Stepwise mutation of a nanobody against a Microbacterium DUF1653 protein

The starting design is a nanobody (VHH) that sits across the strands and neighbouring loops of a DUF1653 domain-containing protein from Microbacterium. All structures and effects described here are computed from a structural model, and are plausible but untested.

Target sequence: MSDPRFELRKATDSEWLVLDHKYTADDSRQTVACVYQVDAVEVDVVWMRDLPLANCYMSADDVLADVRRFYATPDRTTSPIAIPHRPPFATA

Starting nanobody sequence: QVQLQESGGGLVQPGSSLRLSCAASGFTFSLSLMHWVRQAPGKGPEWVSIIDGDSDYINYATSVKGRFSISRDNPSKTLYLQMNSLRPEDSAVYYCARLGRSRGSSNFLLRFPYRGQGTQVTVSS

This is the structural model for those sequences.
Amino acid sequence: MSDPRFELRKATDSEWLVLDHKYTADDSRQTVACVYQVDAVEVDVVWMRDLPLANCYMSADDVLADVRRFYATPDRTTSPIAIPHRPPFATA
Amino acid sequence: QVQLQESGGGLVQPGSSLRLSCAASGFTFSLSLMHWVRQAPGKGPEWVSIIDGDSDYINYATSVKGRFSISRDNPSKTLYLQMNSLRPEDSAVYYCARLGRSRGSSNFLLRFPYRGQGTQVTVSS
């Protein structure tokens, strides 16, 4: 049975939103990520939530699966790692 | 060719309002997710707001929610950001932006390769 908490919503021919329905649409925390189709086997992810997950996947479905797996991991004995998401500017 | 041109920035006092505009061409504007992002001096880039093609999904960064309003006019291919109750920490270059190919770059601004030159907003007492 799929968990309805997270939704992959197709917004354009090449873009999806990853939404967290723990929050309503008027809550900024609902938007987890934007996903862009680069080519047939690559999507890029812009994370609006600071998660320790990859920025590149083979498909938008893989992004959703990774988010679901991250939040579904039981028995975490430590808090989620709060790594500030501070992408460096490309200076070179 | 995708072109985006921001305007409407300026120097204002705290508490003021500004409306930014973004003229778009070279793509099907009405079918595109559009974003505002900003870059303050000495700070990392910050996502500000998103709007989908039909204005059905709209969201904001927590730092601006309740003060800023994103909108679009699809016939004129124009994106707007109404900024109310401006604070000194809102001072930044503001870009309207569209996602594009970044090849998984960890640089946040490079994941928005379709953006204009930006418009400067400066809020000072």

Residues are numbered sequentially along each chain, without an antibody numbering scheme. In CDR1, L33 rests on target A11 and E15. In CDR2, Y57 and N59 meet target L17, L19 and the segment from D27 to T31. In CDR3, L99, F108, R111 and F112 gather around target V46, while residues 101 to 104 run past target V38 and D44. Framework residues also take part, with W47 against target M48, and T62 and K65 hydrogen-bonded to target S28 and D26, respectively.

Each step mutates the nanobody and is compared with the running best, initially the starting design.

Step 1. N59→D in CDR2 is predicted to weaken binding. N59 hydrogen-bonds to target T31 and the backbone of D27, and lies against S28, whereas the variant has no reliable pose. Aspartate is similar in size, but its side chain cannot donate a hydrogen bond, and its charge may be unwelcome near target D26 and D27. Asparagine stays.

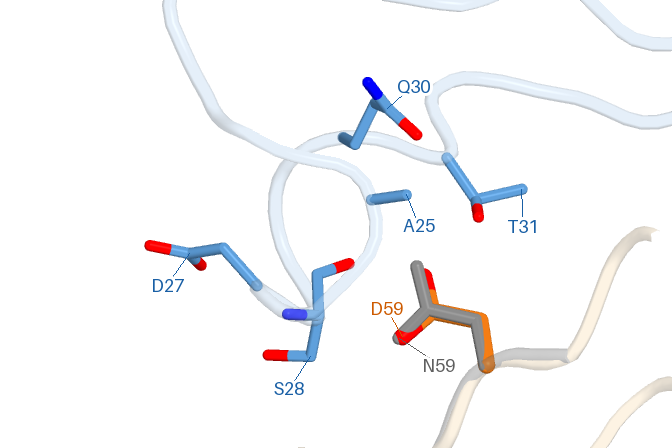
N59→D, with the variant laid onto the earlier design's pose, showing the old side chain in gray, the new one in orange and target A25, D27, S28, Q30 and T31 in blue. These views use one predicted model apiece and draw its polar contacts as dashes; the text counts only contacts that most of the models share.

Step 2. N107→D in CDR3 is predicted to be neutral. Asparagine touches A90 near the target's C terminus, while aspartate finds no lasting partner. That contact therefore seems to contribute little, and the running best is unchanged.

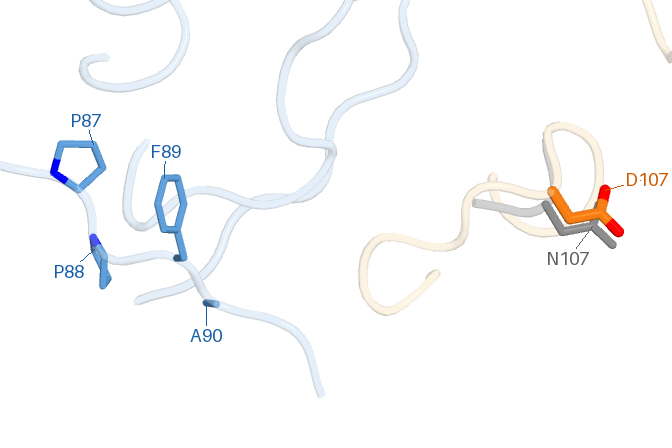
N107→D beside target P87, P88, F89 and A90.

Step 3. F112→I in CDR3 gives a poorer predicted binder and is set aside. The phenyl ring rests on V46 in a target strand, and with isoleucine the complex is not modelled with confidence. Isoleucine is also hydrophobic, but its shorter, branched side chain probably cannot fill the space of the ring.

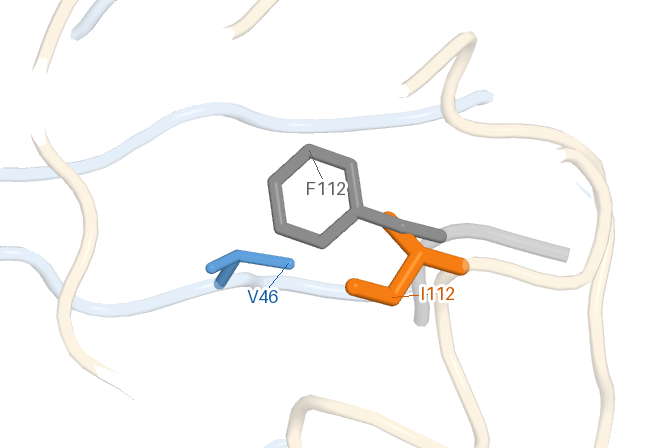
F112→I beside target V46.

Step 4. R101→M in CDR3 is predicted to impair binding, so arginine is retained. R101 lies against target V38, and the variant's placement is uncertain. Methionine could in principle supply similar nonpolar contact, which suggests that the positive charge matters, perhaps because target D44 is nearby.

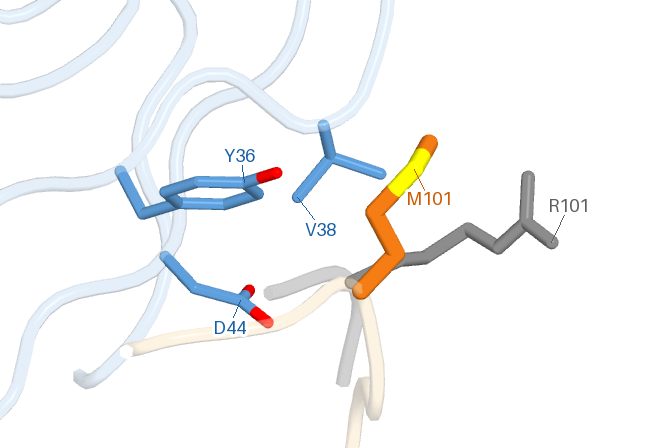
R101→M with target Y36, V38 and D44.

Step 5. S102→V in CDR3 is predicted to be deleterious. Serine hydrogen-bonds to target D44 through both its backbone and its hydroxyl. Valine has no hydroxyl and would put a bulkier, nonpolar group beside the carboxylate, a likely reason why no dependable pose emerges. Serine is kept.

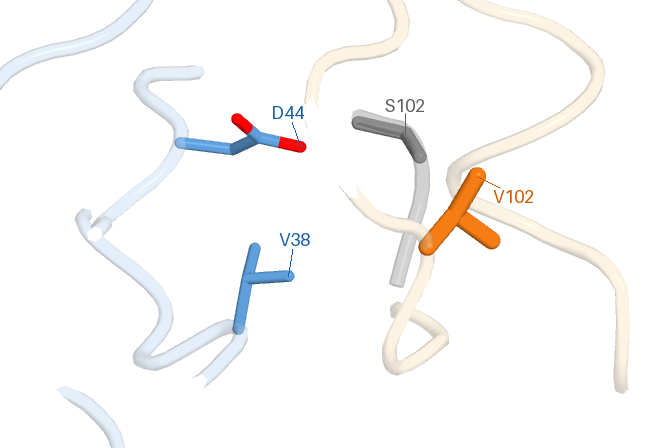
S102→V with target V38 and D44.

Step 6. L31→N in CDR1 is predicted to improve binding. Leucine only grazes target T12, whereas asparagine settles against it and hydrogen-bonds to D13 in the adjoining loop. Nanobody L33 also gains contact with target L17. An amide appears to suit this polar edge better than a hydrocarbon does, and the variant becomes the running best.

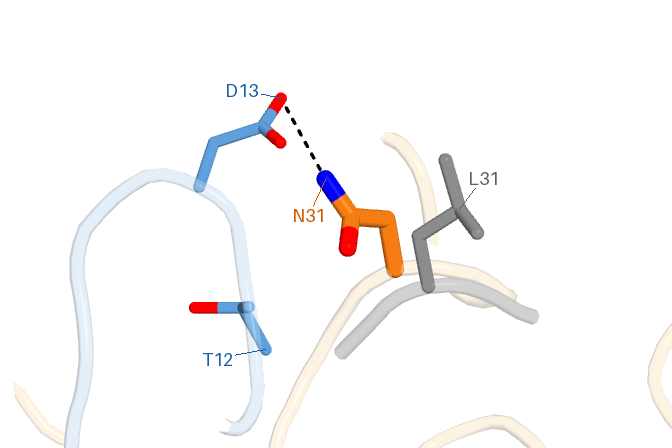
L31→N beside target T12 and D13.

Step 7. L33→K in CDR1 is predicted to weaken binding greatly and is not kept. Leucine nestles among target A11, E15 and L17, but the lysine variant cannot be placed reliably. Although E15 might seem to invite a positive charge, the site probably needs nonpolar packing, and partly burying an ammonium group would be costly.

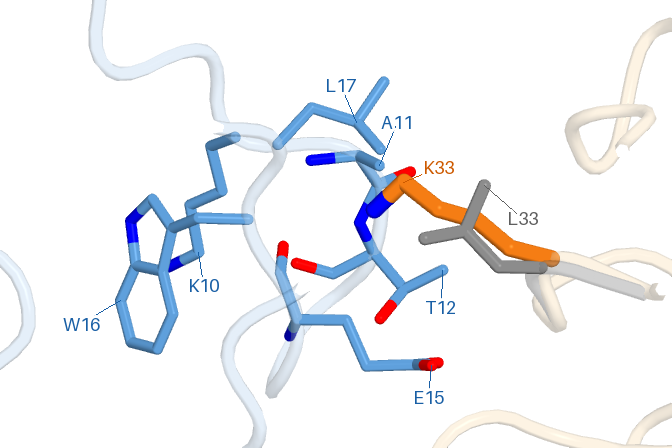
L33→K, with the variant laid onto the earlier design's pose, near target A11, T12, E15 and L17.

Step 8. R103→S in CDR3 leaves predicted binding about the same. The backbone of R103 hydrogen-bonds to target D44, which serine only brushes. Neither that bond nor the long charged side chain seems essential here, but with no clear gain the mutation is not carried forward.

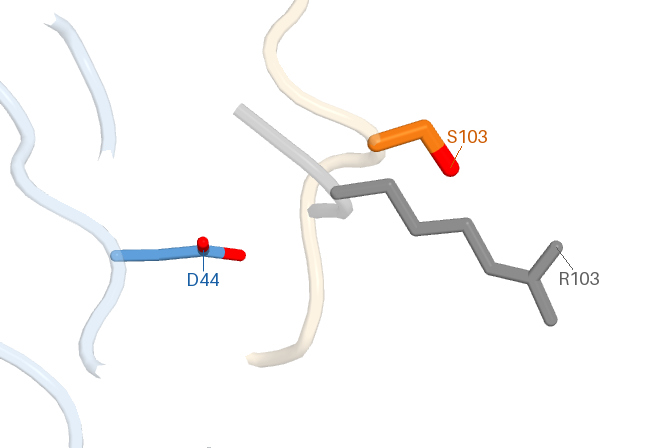
R103→S beside target D44.

Step 9. Y57→A in CDR2 yields a much poorer predicted binder. Tyrosine does two jobs, covering target L17 and L19 and hydrogen-bonding to Q30 and T31. A methyl group can replace neither the ring nor the hydroxyl, and the variant lacks a trustworthy pose. The step does not show which loss matters more, and tyrosine stays.

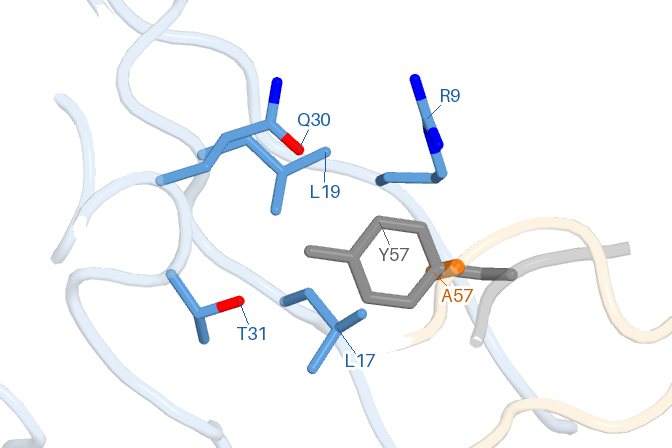
Y57→A with target R9, L17, L19, Q30 and T31.

Step 10. N59→Y in CDR2 is predicted to be strongly deleterious and is discarded. In the running best, asparagine bridges target T31 and the D27 backbone through hydrogen bonds. With tyrosine the model finds no convincing arrangement, plausibly because the ring is too large for a site that fits a short amide.

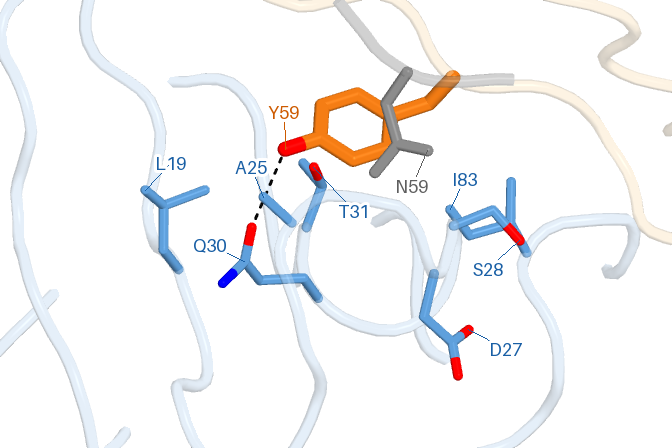
N59→Y among target residues including L19, D27, S28, Q30 and T31.

Step 11. P113→G in CDR3 is predicted to be beneficial and joins L31→N in the running best. Neither proline nor glycine makes a persistent contact with the target. Elsewhere, nanobody H35 gains contact with target C34, while nanobody G104 loses a backbone hydrogen bond to target N55 and nanobody R111 stops leaning on target V46. These shifts do not clearly explain the gain, though glycine may let the base of CDR3 relax.

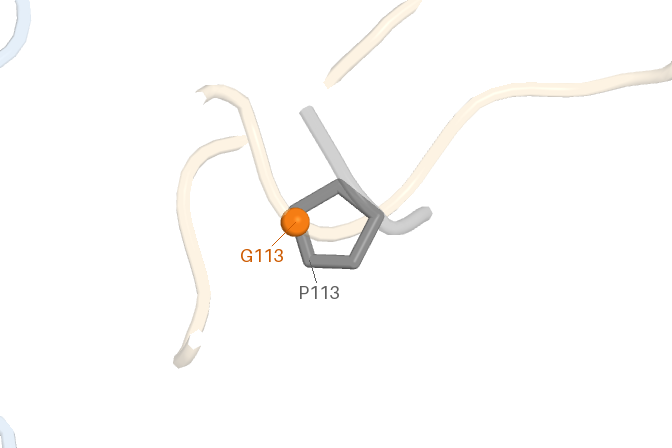
P113→G, with no target residue close enough to be drawn.

Step 12. F112→Y in CDR3 is predicted to be neutral. Tyrosine lies on target V46 as phenylalanine does, and nanobody R111 regains contact with that valine. The ring appears to be the useful feature, with the hydroxyl merely tolerated. The running best keeps phenylalanine.

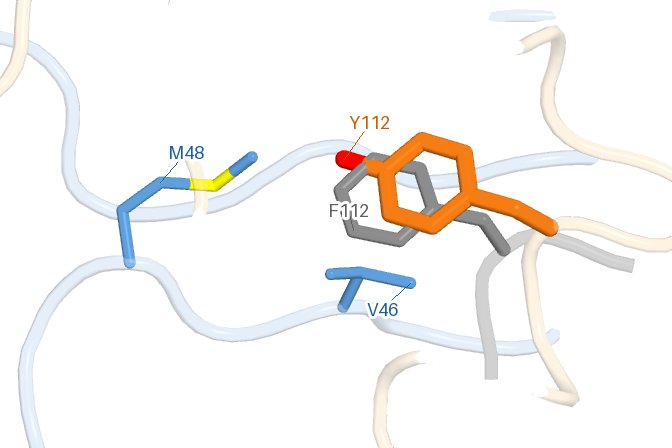
F112→Y beside target V46 and M48.

Step 13. R98→Y, at the start of CDR3, is predicted to impair binding severely and is dropped. Arginine makes only glancing contact with target Y36, as tyrosine does with target E15, and nanobody H35 loses its contact with target C34. Such small changes hardly account for so large an effect. R98 may support the shape of CDR3 or complement the target's acidic surface.

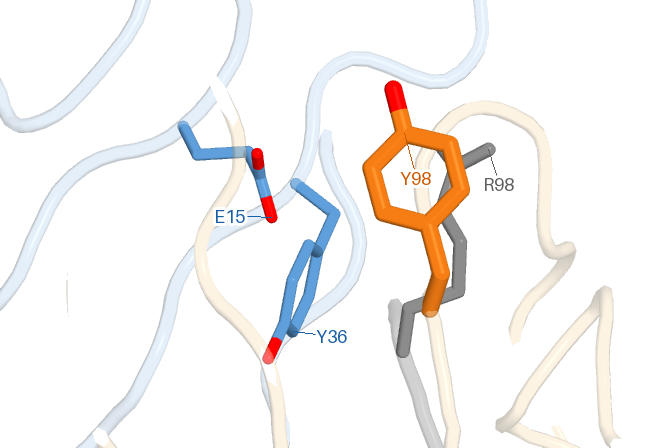
R98→Y with target E15 and Y36.

Step 14. N31→G in CDR1 gives a poorer predicted binder. Glycine loses the hydrogen bond to target D13 and scarcely reaches T12. Nanobody L33 and H35 also part from target L17 and C34, respectively, and nanobody Y57 loses its hydrogen bond to target Q30. Asparagine, which is retained, may thus help to seat the neighbouring parts of the interface.

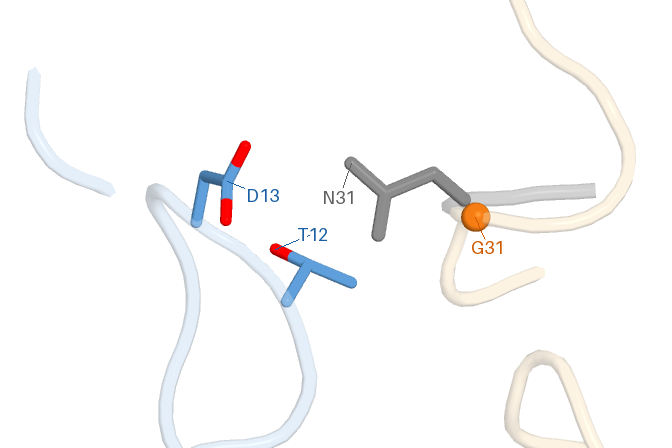
N31→G beside target T12 and D13.

Step 15. N59→R in CDR2 is predicted to weaken binding sharply and is not adopted. Asparagine's hydrogen bonds to target D27 and T31 give way to an uncertain pose, even though arginine complements the nearby acidic residues in charge. Taken with the aspartate and tyrosine variants, this points to a need for a small side chain with a particular hydrogen-bonding geometry.

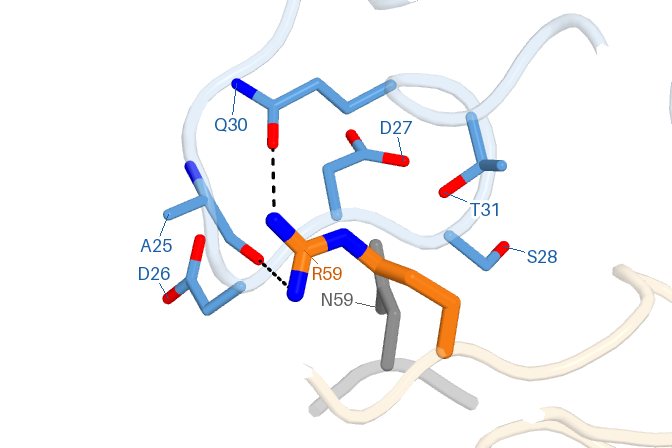
N59→R with target A25, D26, D27, S28, Q30 and T31.

Step 16. F112→M in CDR3 is predicted to be highly deleterious. Methionine fails to maintain the ring's contact with target V46. Farther away, nanobody L33 loses target L17, and nanobody Y57 its hydrogen bond to target Q30. With tyrosine tolerated and both aliphatic replacements disfavored, the position seems to call for a flat, rigid ring, and phenylalanine remains.

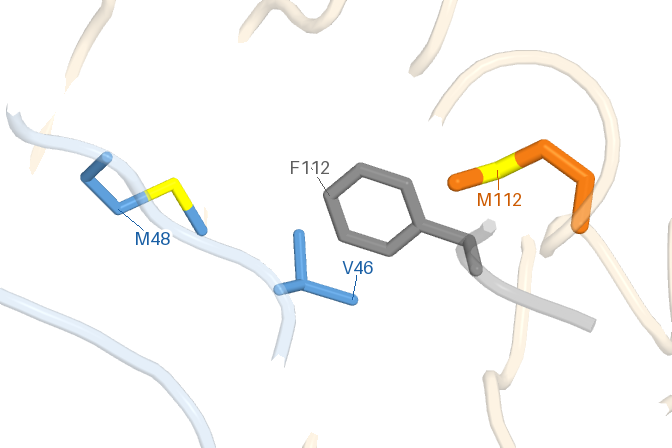
F112→M beside target V46 and M48.

Step 17. G53→P in CDR2 is predicted to strengthen binding and enters the running best. Glycine has no stable contact with the target, whereas the proline ring presses against target T12. Nanobody N31 also draws up against target D13 and gains a hydrogen bond to its backbone. Proline probably fills a small gap and may also stiffen CDR2.

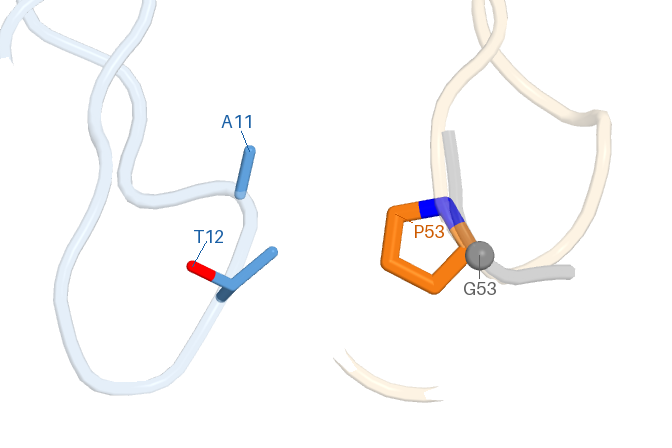
G53→P beside target A11 and T12.

Step 18. S32→K in CDR1 has no appreciable effect on predicted binding and is not carried forward. Serine skims target T12 and E15, and lysine adds only a faint contact with S14, forming no steady salt bridge to E15. Nanobody N31 meanwhile loses its packing against target T12 and D13 and its bond to the D13 backbone. The contacts do not explain why these losses cost so little.

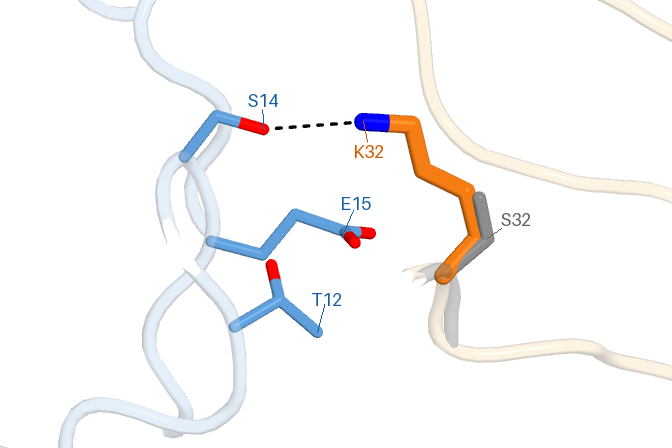
S32→K, with the old binder laid onto the new pose, near target T12, S14 and E15.

The best design overall carries L31→N/G53→P/P113→G. It is a far better predicted binder than the starting design, and its interface is modelled with confidence.

Final nanobody sequence: QVQLQESGGGLVQPGSSLRLSCAASGFTFSNSLMHWVRQAPGKGPEWVSIIDPDSDYINYATSVKGRFSISRDNPSKTLYLQMNSLRPEDSAVYYCARLGRSRGSSNFLLRFGYRGQGTQVTVSS

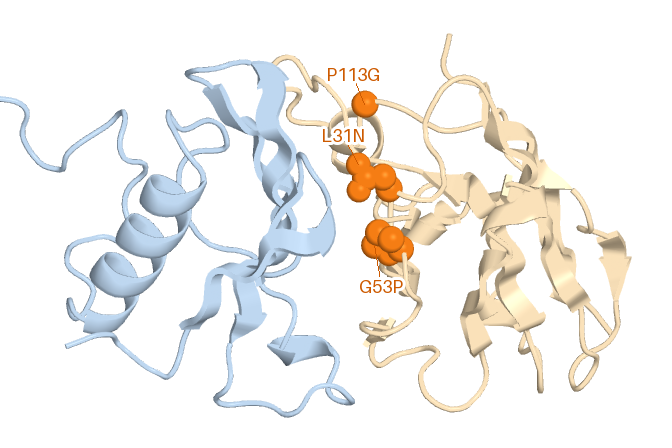
The whole final complex, with the target in pale blue, the nanobody in pale orange and the side chains that differ from the start as orange spheres.

The predictions favor a binder that covers the target's nonpolar strand residues and makes well-fitted hydrogen bonds around them. Along target A11 to L17, they favor an amide at nanobody position 31 to reach target D13, a nonpolar leucine at 33, and proline at 53 against target T12. Around target L19 and D27 to T31, they favor tyrosine at nanobody position 57, which combines packing with hydrogen bonding, and the compact asparagine at 59.

In CDR3, the preferred arrangement places an aromatic ring at 112 on target V46, alongside nanobody L99 and F108, which are not varied here. It also has serine at 102 for target D44, arginine at 98 and 101, and glycine at 113. Nanobody positions 32, 103 and 107 each tolerate the one substitution tried. The predictions argue against lysine at 33, removal of the side chain at 31 or the ring at 57, charge or bulk at 59, and aliphatic replacements at 102 or 112. Although the target surface is acidic, none of the added positive charges improves predicted binding, so local fit appears to be a better guide than overall charge.